Target, large ribosomal subunit protein uL10 from an Anaerolineae bacterium: MAITKSKKEQLIDAYIEQLTKSRAIVFSDYRGTSVQKIQKLRGQMRDYDTSIMVVKNTLIKIALERADMPIPEEHLTGPTAVVFLPDDTAAAAKALFEAAREVDSFSVKGAILEGQVLDADAAKELRNLPSRADVLGQLLGALQAPASELVRTLEAPASELYRTLQAPLRELALTIQSYADKGAQASA

Starting design, a 63-residue minibinder: EITPDELLKELKELAEEYKKNPKEKEKYRDEFNDFLVEFYFYGYPYGELGKALDEMQEELDNN

All structures and binding outcomes here are computed predictions, and none comes from an experiment.

The site spans the target's N-terminal region (Met1 to Tyr15), the loop from Tyr30 to Ser34, the helix from Val35 to Arg46, the segment from Met53 to Lys56, and Pro79 and Thr80. The binder's second helix supplies most of the starting contacts, while its third lies against target Tyr30 to Gln36. Each candidate is made from and compared with the best design so far, called the working design.

## Candidate 1: V37L

V37L is predicted to impair binding severely. Binder Val37, in the second helix, sits against target Leu11, Val54, Val55 and Lys56. Leucine loses the Leu11 contact, and binder Asn33 loses its hydrogen bonds to target Tyr30 and the Val55 backbone. The longer side chain probably fits poorly here and disturbs its neighbors. The starting design stays in place.

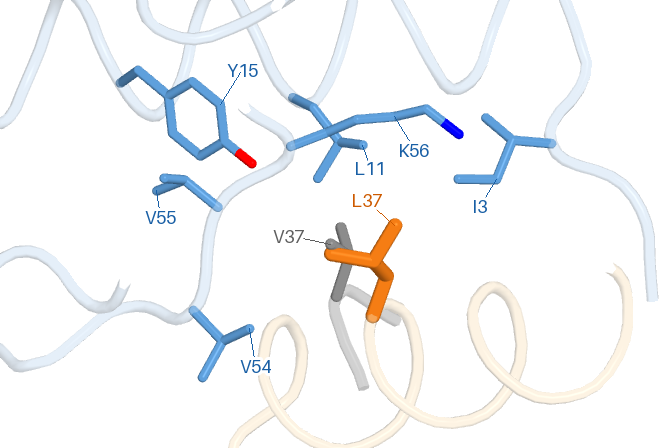
V37L near target Leu11, Val54, Val55 and Lys56, with the old side chain gray, the new one orange and target residues blue. In every panel, a dashed line is a polar contact in that particular model; the text follows the consensus of the predictions, so the two can differ.

## Candidate 2: G43D

G43D is predicted to improve binding. Binder Gly43, in the loop after the second helix, only grazes target Arg42, whereas aspartate forms salt bridges with Arg42 and Arg46. Placing a negative charge beside these positive side chains is the likely source of the gain. This candidate becomes the working design.

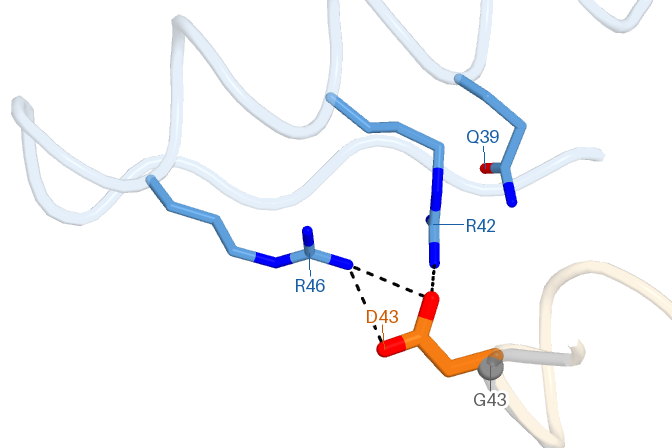
G43D with target Gln39, Arg42 and Arg46.

## Candidate 3: L36S/Q57R/D61L

Together, L36S/Q57R/D61L are predicted to impair binding. Serine at binder position 36 gives up most of leucine's contact with target Tyr30 and Val54. In the third helix, Arg57 hydrogen-bonds to the backbone of target Arg31 and Thr33, and Leu61 gains contact with Tyr30, Arg31 and Pro79. Lost hydrophobic contact at 36 may outweigh these additions, but the effects are not separated. None is kept.

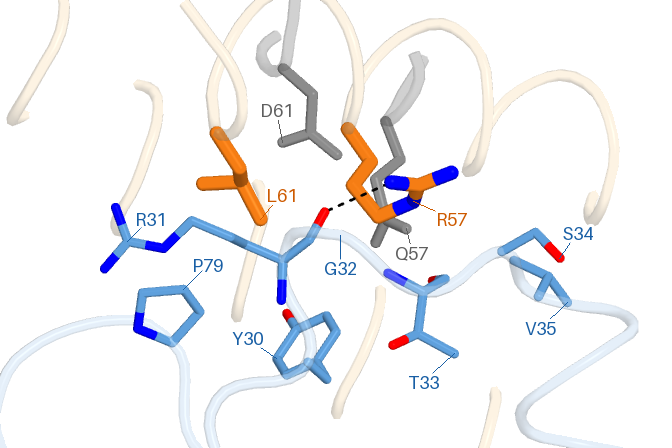
Q57R and D61L near target Tyr30, Arg31, Thr33 and Pro79.

## Candidate 4: Q57R

Q57R alone leaves predicted binding essentially unchanged. Like glutamine, binder Arg57 hydrogen-bonds to the target Thr33 backbone, and it trades contact with Tyr30 for Thr33 and Ser34. The previous candidate's loss therefore probably involves L36S or D61L. The working design retains Gln57.

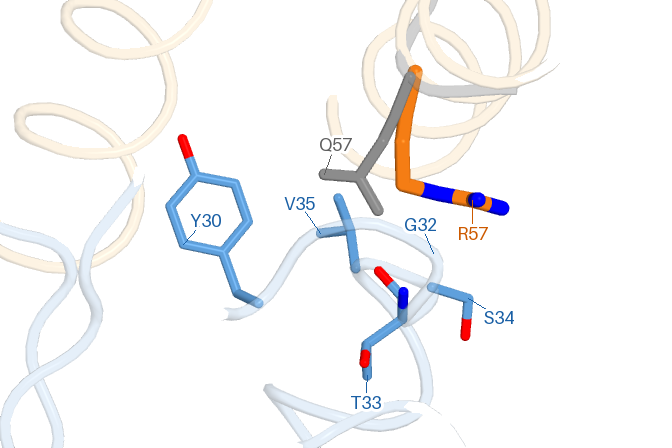
Q57R with target Tyr30, Thr33 and Ser34.

## Candidate 5: E10L/Y40F/D61E

Predicted binding stays about level with E10L/Y40F/D61E. Leu10, in the binder's first helix, makes less contact with target Met1 than glutamate does. Phe40 keeps tyrosine's contacts with target Ile38, Gln39, Arg42 and Val54 and adds Val35. Glu61 reaches further than aspartate, touching target Arg31 and hydrogen-bonding to the Gly32 backbone. Gains and losses may cancel, and the set is not adopted.

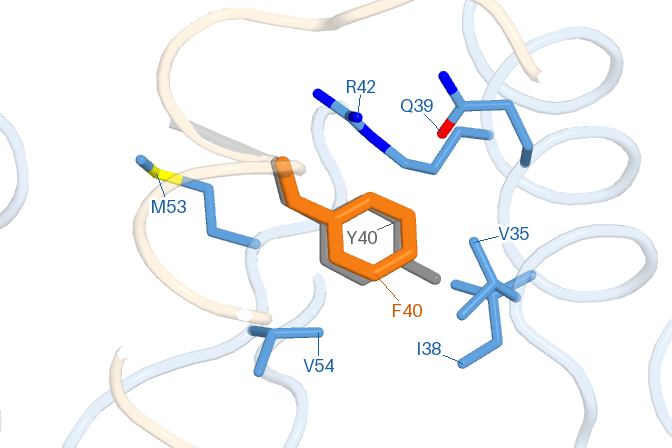
Y40F among target Val35, Ile38, Gln39, Arg42 and Val54.

## Candidate 6: E10R/V37I/Q57F

The combination E10R/V37I/Q57F is predicted to impair binding sharply. Binder Arg10 only brushes target Met1, and Phe57 has no stable target contact, forfeiting glutamine's hydrogen bond to the Thr33 backbone. Ile37 touches the same residues as valine, though its extra bulk could strain the fit. The loss cannot be assigned to one substitution, and all are discarded.

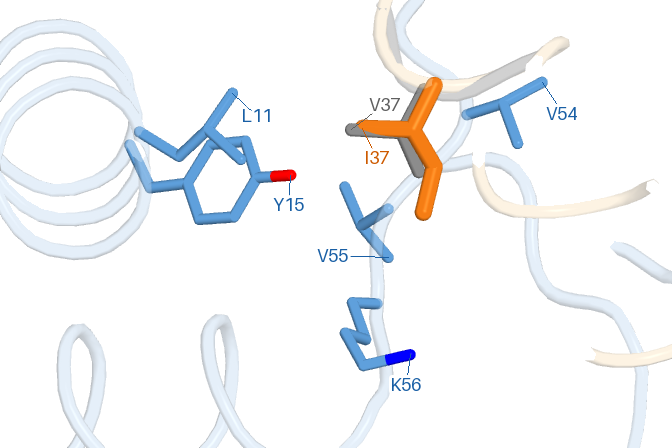
V37I with target Leu11, Val54, Val55 and Lys56.

## Candidate 7: D34W/V37R/D43L

D34W/V37R/D43L is also predicted to impair binding severely. The binder cannot be placed reliably on the target, so only the old contacts inform the result. The substitutions remove the charges that pair binder Asp34 with target Lys56 and binder Asp43 with Arg42 and Arg46. They also put a long, charged arginine into valine's largely hydrophobic seat. Any of these could contribute, and none is carried forward.

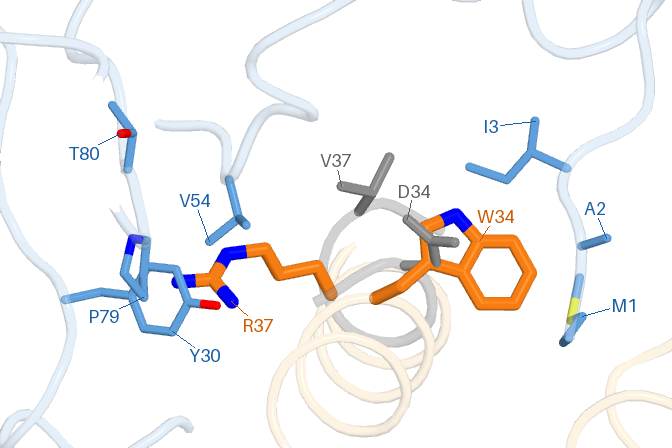
V37R and D34W, laid onto the earlier design's pose, with target Met1, Ile3, Tyr30 and Val54.

## Candidate 8: Y40F

On its own, Y40F is predicted to impair binding. Binder Phe40 again keeps tyrosine's contacts and adds target Val35, but binder Leu36, Glu38 and Phe41 lose contact with target Val54, Met1 and Ala14, respectively. Removing the hydroxyl may shift the helix, although the contacts at position 40 do not explain the loss. The other substitutions in candidate 5 may have offset it. Tyr40 stays.

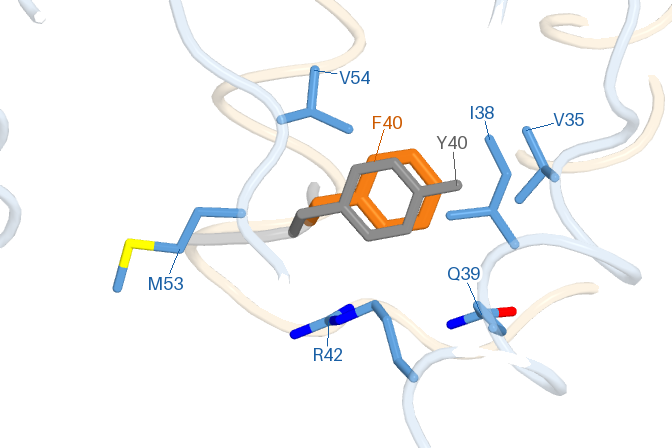
Y40F with target Val35, Ile38, Arg42 and Val54.

## Candidate 9: D43H/Y46F/D61E

With D43H/Y46F/D61E, binding is predicted to be greatly impaired, and no reliable bound arrangement emerges. Histidine removes the negative charge facing target Arg42 and Arg46, while Phe46 removes the hydroxyl from a binder loop residue that rests on target Val35 and Gln36. D61E also appears in the neutral candidate 5, so suspicion falls mainly on the loop substitutions, without distinguishing between them. The working design is unchanged.

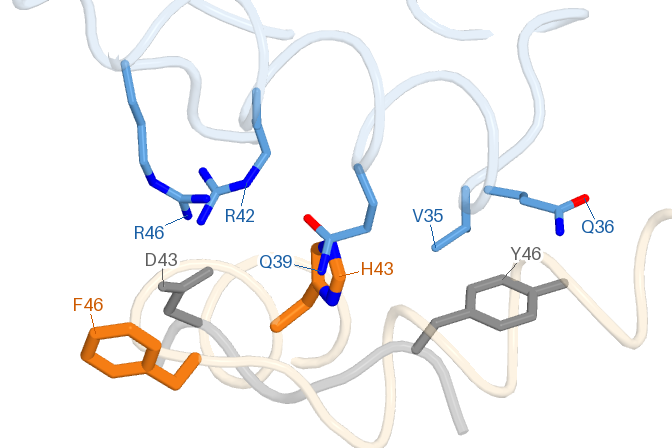
Y46F and D43H, laid onto the earlier design's pose, with target Val35, Gln36, Arg42 and Arg46.

## Candidate 10: R29F

R29F makes little difference to predicted binding. Binder Arg29, in the second helix, lies near the like charge of target Arg31. Phenylalanine rests against Tyr30, Arg31 and Pro79, and binder Glu26 and Asp61 now form salt bridges with Arg31, while Gln57 loses contact with Tyr30. These mostly favorable-looking changes do not account for the flat outcome. Arg29 is retained.

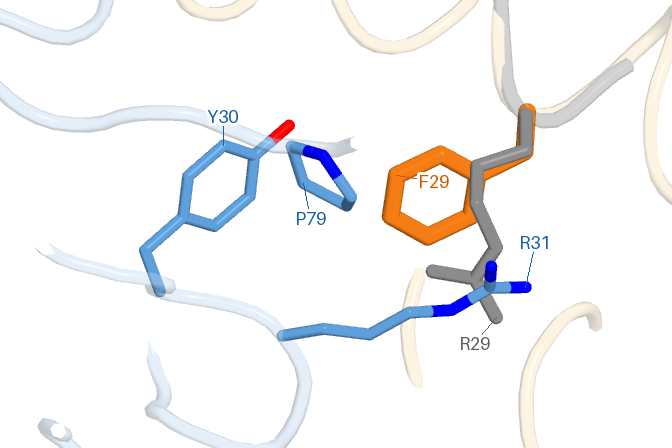
R29F with target Tyr30, Arg31 and Pro79.

## Candidate 11: E31M/F32L/L36Y

As a set, E31M/F32L/L36Y is predicted to improve binding. All lie in the binder's second helix. Position 31 only grazes target Met1 before and after, and position 32 has no stable target contact. Tyr36 takes over leucine's contacts with target Tyr30 and Val54, while binder Gln57 shifts from Tyr30 to Arg31 and gains a hydrogen bond to the Gly32 backbone.

The aromatic ring may cover this patch better, or the other substitutions may help through the binder's own packing. No candidate separates these possibilities. The whole set enters the working design.

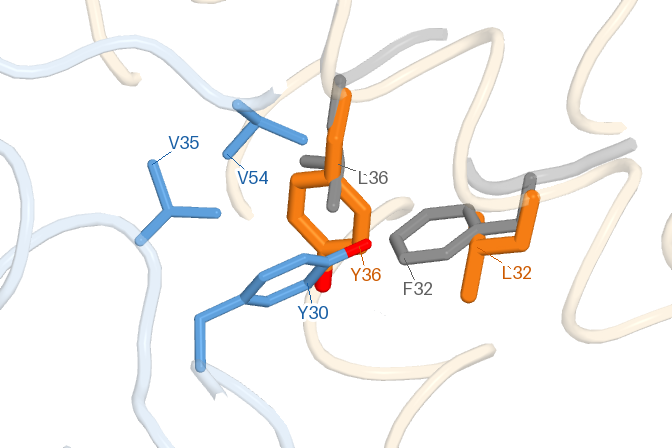
L36Y and F32L with target Tyr30, Val35 and Val54.

## Candidate 12: D30S/F35Y/Y44F

No appreciable change in binding is predicted for D30S/F35Y/Y44F. Binder Ser30 drops aspartate's marginal contact with target Lys56. Tyr35 stays against target Met1 and adds a hydrogen bond to its backbone. Phe44 preserves the hydrogen bond to target Gln39, which comes from the binder backbone and needs no hydroxyl. The main interactions persist, and the set is not adopted.

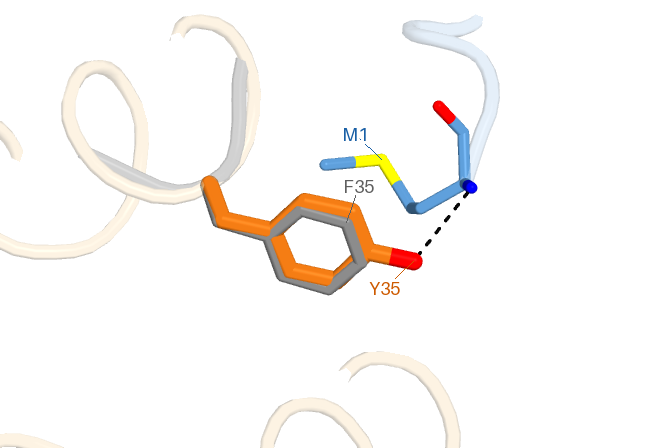
F35Y beside target Met1.

## Candidate 13: G50Y

G50Y is predicted to impair binding heavily. Binder Gly50, in the third helix, lies just within reach of target Val35. Tyrosine contacts Val35, Gln36 and Gln39, but at its neighbors' expense: binder Phe39 and Tyr44 lose their interactions with Gln39, and Tyr46 loses Val35. The ring probably crowds an already occupied space. Gly50 stays.

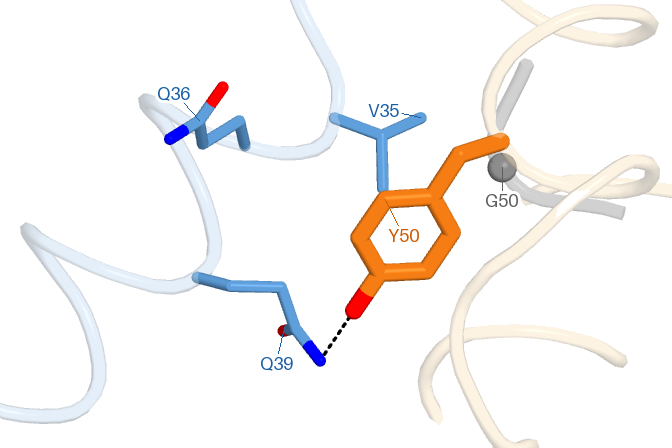
G50Y against target Val35, Gln36 and Gln39.

## Candidate 14: Y40Q

The substitution Y40Q is predicted to impair binding. Binder Gln40 gains contact with target Met53 and a hydrogen bond to the Val54 backbone, but loses Ile38 and the hydrogen bond from its own backbone to Arg42. Neighboring Phe41 loses target Gln10, Ala14 and Met53. Since phenylalanine also falls short, this position appears to favor tyrosine's combination of ring and polar tip. Tyr40 is kept.

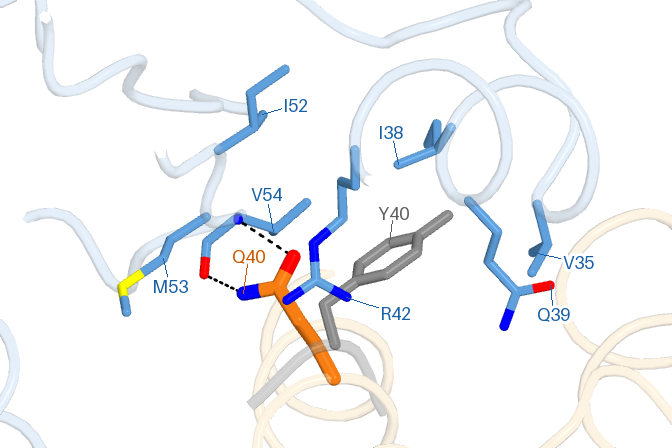
Y40Q with target Ile38, Arg42, Met53 and Val54.

## Candidate 15: N33A/D34G/P45I

N33A/D34G/P45I is predicted to impair binding by a wide margin. Binder Ala33 cannot make asparagine's hydrogen bonds to target Tyr30 and the Val55 backbone. Gly34 loses the Ile3 contact and the Lys56 salt bridge, although binder Asp30 now pairs with Lys56. In the loop, Ile45 loses proline's slight contact with target Gln39. The missing polar interactions are a plausible cause, as is altered backbone flexibility. The set is rejected.

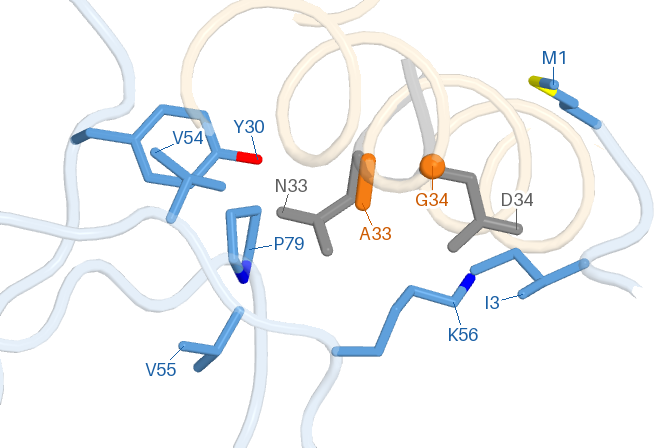
N33A and D34G with target Ile3, Tyr30, Val55 and Lys56.

## Final design

The best design overall is candidate 11, which carries E31M/F32L/L36Y/G43D: EITPDELLKELKELAEEYKKNPKEKEKYRDMLNDFYVEFYFYDYPYGELGKALDEMQEELDNN

It is predicted to bind much better than the starting design, and its interface is modelled with confidence.

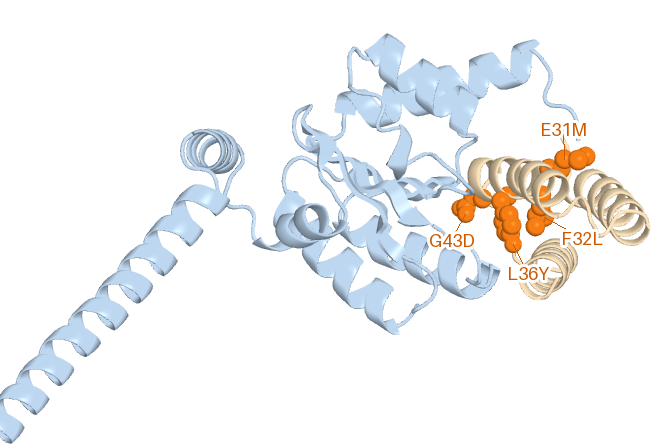
The whole final complex, with the target pale blue, the binder pale orange and side chains that differ from the start as orange spheres.

## What the target favors

The predictions favor a hydrophobic face on the binder's second helix. It holds compact Val37 against target Leu11 and Val54 to Lys56, Tyr40 against Ile38, Arg42 and Val54, and Phe41 against Gln10, Leu11, Ala14 and Met53. Position 36 appears to suit a large side chain over target Tyr30 and Val54, with tyrosine in the best design.

Polar residues border this face. The clearest predicted gain from a single substitution comes from Asp43, opposite target Arg42 and Arg46. The evidence from combined substitutions also favors keeping Asn33 for target Tyr30 and Val55, Asp34 for Lys56, and a hydrogen-bond donor at 57 for the Thr33 backbone.

The predictions argue against enlarging Val37, replacing Tyr40 with phenylalanine or glutamine, removing the charge at 43, or putting a bulky ring at Gly50. Extra contacts at positions 29 and 35 bring no predicted benefit in the candidates tried, and at 50 they displace existing ones.